# Side-chain preferences of a nanobody against the NF-κB1 death domain

The surface covered by the nanobody lay on the death domain of human NF-κB1 p105 (UniProt P19838) and was formed by two stretches of helix and loop. One presented an asparagine, an arginine, a leucine and a proline; the other, earlier in the chain, centered on a tryptophan. All structures and effects on binding described here were estimated by computation, and none was tested experimentally.

Target sequence: QGDMKQLAEDVKLQLYKLLEIPDPDKNWATLAQKLGLGILNNAFRLSPAPSKTLMDNYEVSGGTVRELVEALRQMGYTEAIEVIQAAS

Starting nanobody sequence: AVQLQASGGGFVQPGGSLRLSCAASGFTFSSYQMAWFRQAPGKEREFVSSISGSGDLFNYADSVKGRFTISRDNSKNTVYLQMNSLRAEDTATYYCAAKPDSTHQGYYDYWGQGTQVTVSS

Folding the sequences together gives this model.
């Protein structure tokens, strides 16, 4: 699994929703920390679309789908992993 | 009951200025991020600006950077939008919105009724 551009837009939209639920662990702020982007969390929080802003930043930085799946695994976020894997 | 009351809109010529206010009640104001959105007829609602609960951090849409300034006065439970160098394309209904500062949700819980800004010669 390679470049984030390889994920379909509908997969990305599903991920945004999964990352914006009221869960203390399974959220975009925790994902940002796992991806090395946690220092930007205050900026993401002020965005009208925090998960999209995180994921766009990750993609522009050259982030990979493999690293994304590993971060989600470390969070225990099986449902999010399955959304990505079903698209491959 | 939560209320957000936006005011300060009006008619103004291009290049003019307006200051919008949004008075809030029914929640702990300093614990909420505040935002301004706008919607012109026939267009989707768009983000304008947001400000953290403490007032330390803010964000602006690219289309308004350098012309609009968001601020808040937590002692008056009010958020402001100072709009300078207004253009015809700024014509819209402006809405204030609120969500808890610590939330991970993307949506805003509370919305004001809006105030109309019309920029026309």
């Amino acid at each position: 699994q390679g470049d984030m551009k390889q994920l379909a837009e509908d997969v990305k939209l599903q991920l945004y929703k999964l990352l914006e639920i009221p869960d203390p662990d399974k959220n975009w702020a925790t994902l940002a920390q796992k991806l090395g982007l946690g220092i930007l969390n205050n900026a993401f929080r002020l965005s009208p679309a925090p998960s999209k802003t995180l994921m766009d930043n990750y993609e522009v930085s050259g982030g990979t789908v493999r690293e994304l799946v590993e971060a989600l695994r470390q969070m225990g976020y099986t449902e999010a992993i399955e959304v990505i894997q079903a698209a491959s | 009951a939560v209320q957000l009351q936006a005011s300060g809109g009006g008619f103004v010529q291009p290049g003019g200025s307006l200051r919008l206010s949004c008075a809030a009640s029914g929640f702990t104001f300093s614990s909420y991020q505040m935002a301004w959105f706008r919607q012109a007829p026939g267009k989707e609602r768009e983000f304008v600006s947001s400000i953290s609960g403490s007032g330390d951090l803010f964000n602006y849409a690219d289309s308004v950077k350098g012309r609009f300034t968001i601020s808040r006065d937590n002692s008056k439970n009010t958020v402001y939008l100072q709009m300078n160098s207004l253009r015809a394309e700024d014509t819209a209904t402006y809405y204030c919105a609120a969500k808890p500062d610590s939330t991970h949700q993307g949506y805003y819980d509370y919305w004001g009724q809006g105030t109309q800004v019309t920029v026309s010669s």

Residues were numbered sequentially along each chain, without an antibody numbering scheme. In the starting complex, binder residues Q33, S50 and N59 gathered around target L46, while binder L57 rested against target N42 and framework residue F47 against target P48. In CDR3, S102 and T103 made backbone hydrogen bonds to target R45, and H104 reached target N27 and W28. Each trial was compared with the incumbent, the best design up to that point.

## 1. Q105D

Binder Q105, in CDR3, only grazed target E20 and P50. Its replacement by aspartate was computed to be strongly unfavorable, and the starting design remained the incumbent. The variant could not be placed reliably on the target. Repulsion between the new carboxylate and E20 was one possible cause, although no dependable contacts were available to support it.

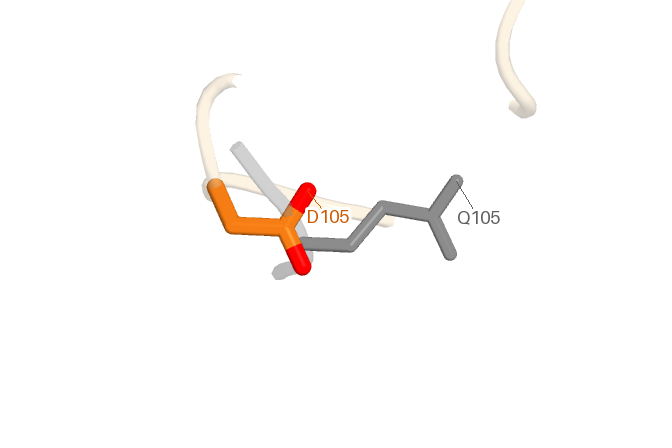
Q105D with the old binder laid onto the new pose, the old side chain in gray and the new in orange; target residues, blue in close-ups, were too distant to be drawn here. Throughout, dashed lines are the polar contacts of just the one model drawn; the discussion ignores those that don't recur across predictions.

## 2. S102M

Methionine replaced binder S102, which made a backbone hydrogen bond to target R45. The modelled interaction was essentially unchanged, so the mutation was not kept. M102 preserved the bond, as expected for a main-chain contact, and also lay against R45, but the added packing apparently contributed little.

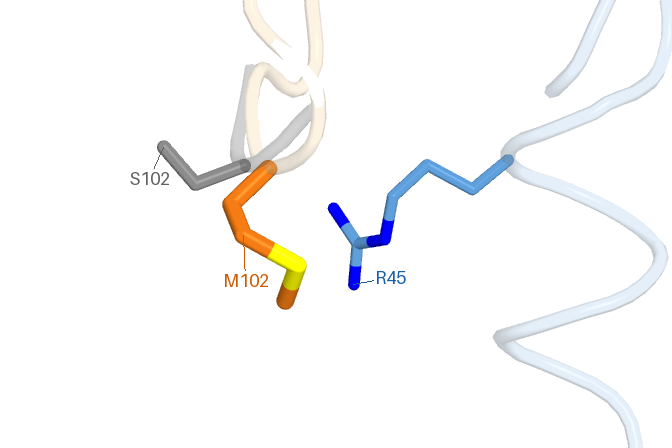
The S102M mutation beside target R45.

## 3. H104Y

Binder H104, which packed against target N27 and W28 and formed a backbone hydrogen bond with W28, was changed to tyrosine. The modelled interaction became stronger, making this variant the incumbent. Y104 retained those contacts and extended them to target E20 and A29, while binder F37 came to rest on target P48. The larger aromatic ring probably covered this junction of loop and helix more completely.

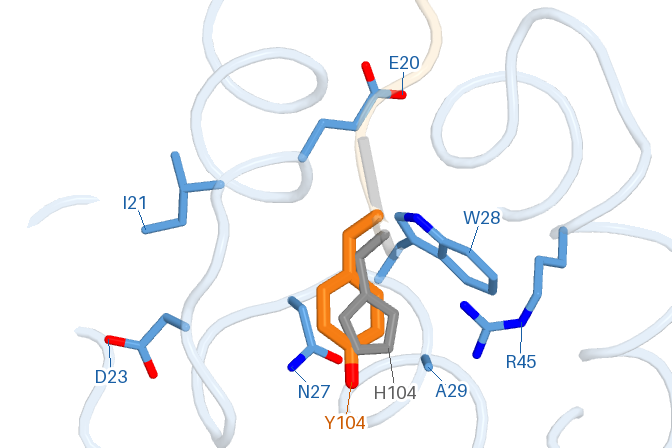
H104Y among target E20, I21, D23, N27, W28, A29 and R45.

## 4. Q33Y+Y104H

This trial put tyrosine in place of binder Q33, a CDR1 residue that hydrogen-bonded to the backbone of target R45 and packed against L46. It also returned binder Y104, on the target's W28 patch, to histidine. The pair was computed to be highly unfavorable and was discarded. No trustworthy pose emerged. Because the variant differed from the starting design only by Q33Y, the loss of a defined pose pointed to that mutation, perhaps because the ring was too bulky for the space beside R45 and L46.

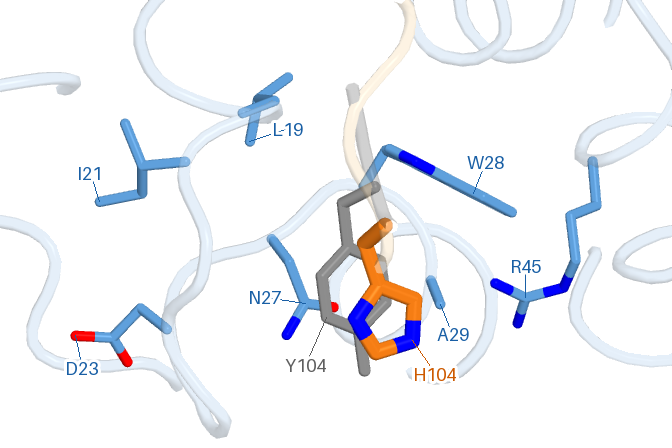
Y104H with nearby target residues, including N27, W28, A29 and R45.

## 5. L57F+Y108M

Binder L57, lying against target N42, became phenylalanine, and binder Y108, in marginal contact with target S47 and P48, became methionine. Together the mutations were computed to be favorable, and both joined H104Y in the incumbent. F57 still packed against N42, whereas M108 made no persistent contact with the target. A flat ring may have suited the asparagine amide, but the contacts changed little, and neither mutation was tested alone.

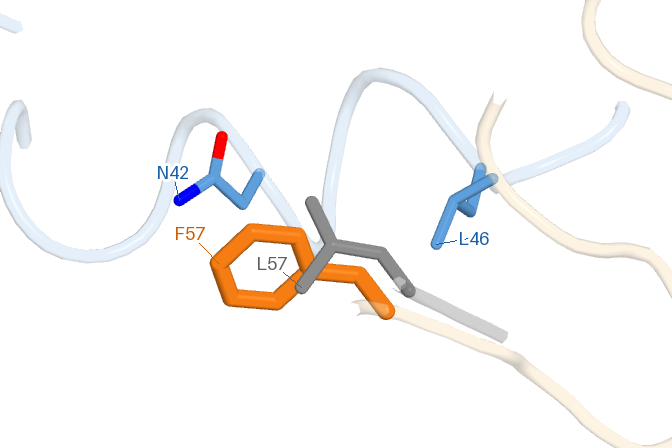
L57F next to target N42 and L46.

## 6. K99W

Tryptophan was introduced at binder K99, a CDR3 residue that only brushed target R45 and S47. The modelled interaction became much weaker, and lysine was retained. W99 packed against target L46, and binder Q33 shifted its packing from L46 to R45. Although binder M108 gained contact with target P48, the hydrogen bonds from binder N59 to the L46 backbone and from binder T103 to R45 disappeared. The indole seemed to crowd an already occupied part of the interface.

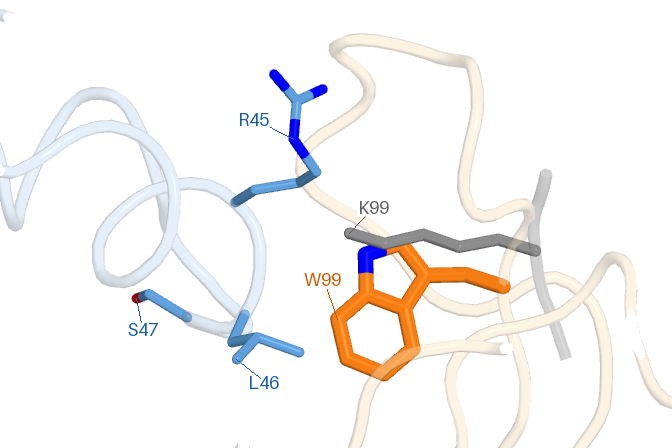
K99W alongside target R45, L46 and S47.

## 7. F58L

Binder F58, in CDR2, made only glancing contact with target L46 and was mutated to leucine. The computed effect was about neutral, leaving the incumbent in place. L58 was equally peripheral to L46, which suggested that the interface did not depend on a ring at this position.

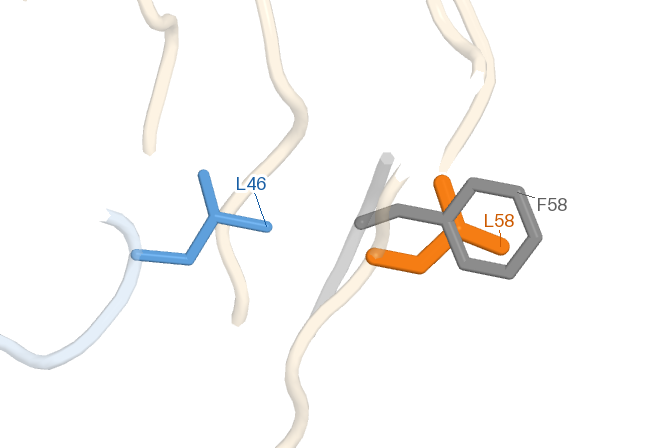
F58L shown with target L46.

## 8. Y104V+G106I

Valine replaced binder Y104, which covered target E20, N27, W28 and A29, and isoleucine replaced binder G106, which skirted target E20, P48 and P50. This combination was computed to be very unfavorable and was not carried forward. The resulting pose was too uncertain to interpret. Valine may have been too small for the W28 patch, and a branched residue in place of glycine may have strained CDR3, but the two effects could not be separated.

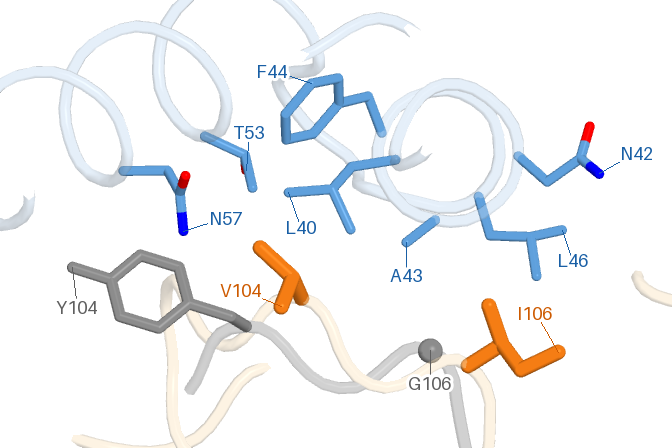
Y104V+G106I with the old binder laid onto the new pose, showing target L40, N42, A43, F44, L46, T53 and N57.

## 9. F57H

Binder F57, whose ring rested on target N42, was exchanged for histidine. No appreciable change in the modelled interaction followed, and phenylalanine stayed. H57 kept the packing and added a hydrogen bond to N42. That bond may only have repaid the cost of removing water from the polar groups involved.

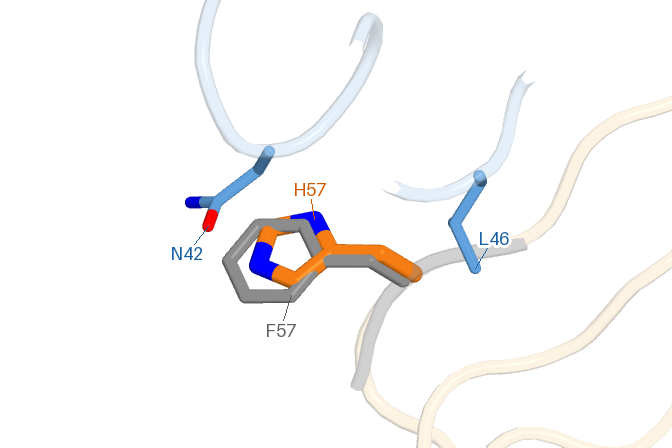
F57H beside target N42 and L46.

## 10. Q105L

Leucine was substituted for binder Q105, at the fringe of target E20 and P50. The result was a far weaker modelled interaction, and the incumbent stood. L105 found a contact with target I21, but binder Y104 lost its packing on E20 and binder N59 its hydrogen bond to the backbone of target L46. The hydrophobic side chain may have drawn CDR3 toward I21 at the expense of a better arrangement.

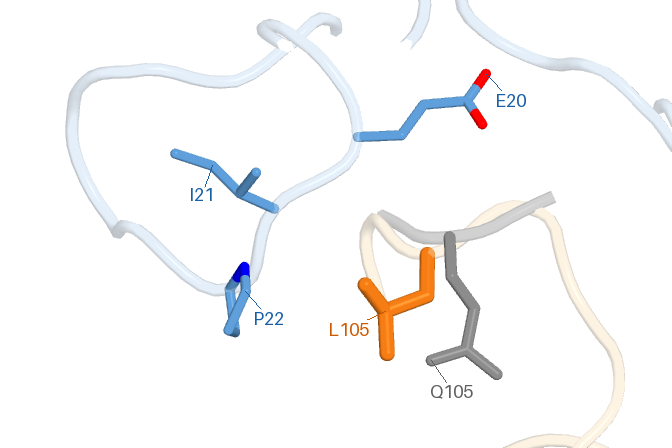
Q105L near target E20, I21 and P22.

## 11. Q33I+G106S

Binder Q33, which bonded to the backbone of target R45 and touched L46, became isoleucine. At the same time binder G106, in faint contact with target E20, P48 and P50, became serine. The modelled interaction grew slightly stronger, and both mutations entered the incumbent.

I33 gave up the hydrogen bond but packed against both R45 and L46, while S106 formed a hydrogen bond to E20. Binder D101 gained a salt bridge with R45 as binder T103 lost its backbone bond to that residue. This exchange of contacts plausibly explained the small net gain, which could not be assigned to either mutation alone.

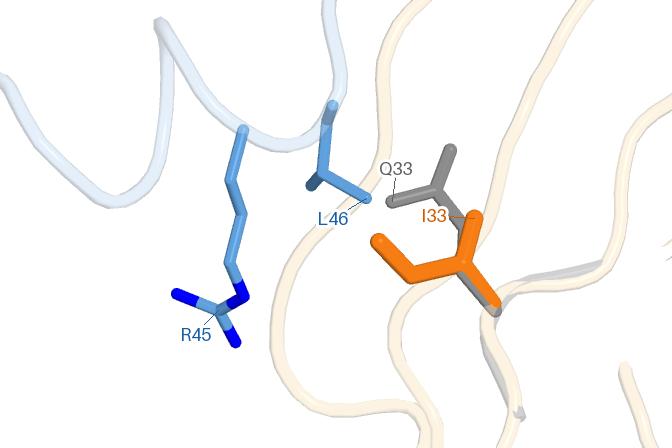
Q33I with target R45 and L46.

## 12. S52T+Q105N

Two conservative mutations were combined: threonine for binder S52, which lightly touched target R45 and L46, and asparagine for binder Q105, at the edge of target E20 and P50. They were computed to be unfavorable, and neither was adopted. T52 packed against L46, while N105 remained as marginal as the glutamine. Binder N59 lost both its packing and its hydrogen bond with L46, and the salt bridge from binder D101 to R45 gave way to a backbone hydrogen bond. The added methyl group may have displaced N59, although shortening residue 105 could also have contributed.

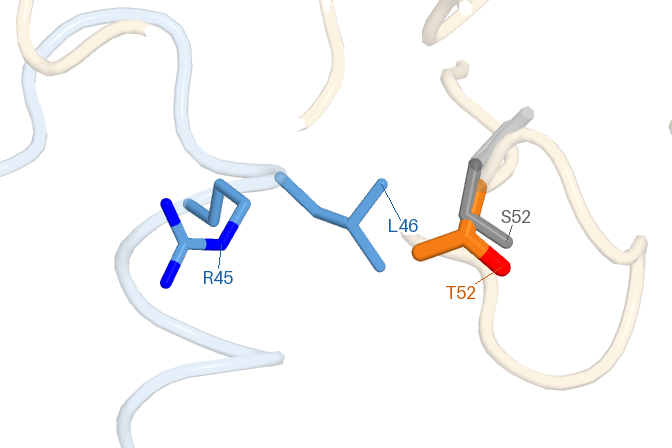
S52T next to target R45 and L46.

## 13. I51L+Y104N

Binder I51, which scarcely reached target L46, was changed to leucine, and binder Y104, spread over target E20, N27, W28 and A29, to asparagine. The modelled interaction weakened greatly, so the incumbent was kept. L51 stayed peripheral. N104 held on to W28 and hydrogen-bonded to target R45, but no longer covered E20, N27 or A29.

Elsewhere, binder K99 and T103 gained hydrogen bonds with R45 and binder F57 touched L46, while the D101 salt bridge and the N59 hydrogen bond were lost. The new contacts apparently could not make up for these losses and the missing aromatic surface, though a role for I51L was not excluded.

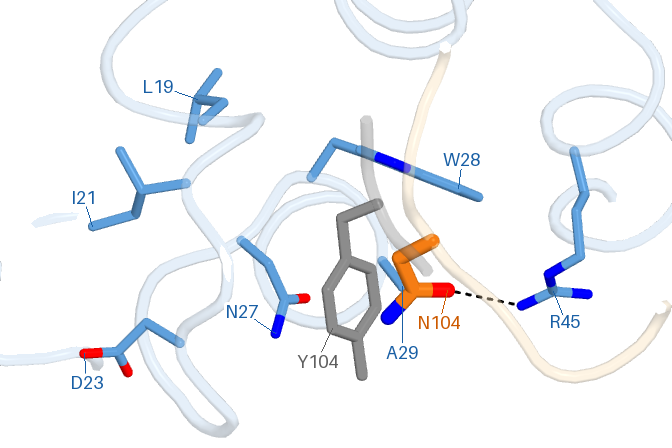
Y104N among target L19, I21, D23, N27, W28, A29 and R45.

## 14. I33D+S52I

Aspartate replaced binder I33, which packed against target R45 and L46, and isoleucine replaced binder S52, which merely bordered the same residues. Computed to be unfavorable, the pair was set aside. D33 still lay against R45 and L46 but formed no salt bridge. I52 contacted target N42 and L46, and binder S50 also gained packing on L46. However, the binder lost the packing of N59 on L46, the D101 salt bridge and the hydrogen bond from S106 to target E20. Partial burial of an unpaired charge, crowding at position 52, or both may have been responsible.

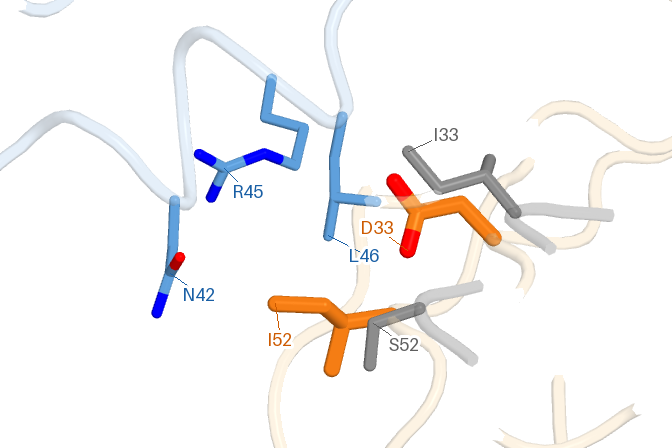
I33D+S52I with target N42, R45 and L46.

## The resulting design

The best design overall was the incumbent from trial 11, carrying Q33I+L57F+H104Y+G106S+Y108M. Its interface was predicted with confidence, and its modelled interaction was far stronger than that of the starting nanobody.

Final nanobody sequence: AVQLQASGGGFVQPGGSLRLSCAASGFTFSSYIMAWFRQAPGKEREFVSSISGSGDFFNYADSVKGRFTISRDNSKNTVYLQMNSLRAEDTATYYCAAKPDSTYQSYMDYWGQGTQVTVSS

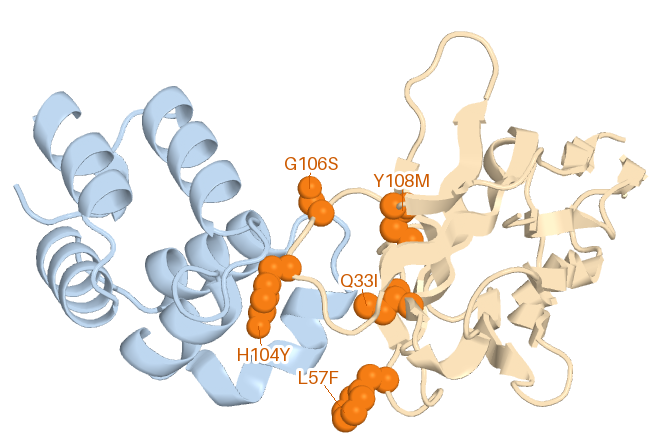
The whole final complex, with the target in pale blue, the binder in pale orange and the side chains that differ from the start as orange spheres.

## What the predictions favored

On the target patch formed by E20, N27, W28 and A29, the predictions favored a broad aromatic side chain at binder position 104. Tyrosine outperformed histidine, and variants carrying valine or asparagine fared very poorly, each alongside another mutation. A small hydrogen-bond donor at binder position 106 was compatible with target E20.

Around target R45 and L46, the preferred design combined a compact hydrophobic residue at binder position 33, a salt bridge from D101, and hydrogen bonds from S50 and N59 to the target backbone. On the flanks, binder F47 covered target P48, and either phenylalanine or histidine at binder position 57 suited target N42.

The predictions argued against added bulk near target L46, whether tyrosine at binder position 33, tryptophan at 99 or, less certainly, branched residues at 52. Aspartate at 33 was likewise suspect. Binder Q105 was best left alone, since every variant that replaced it was computed to be unfavorable, although its sparse contacts did not explain why.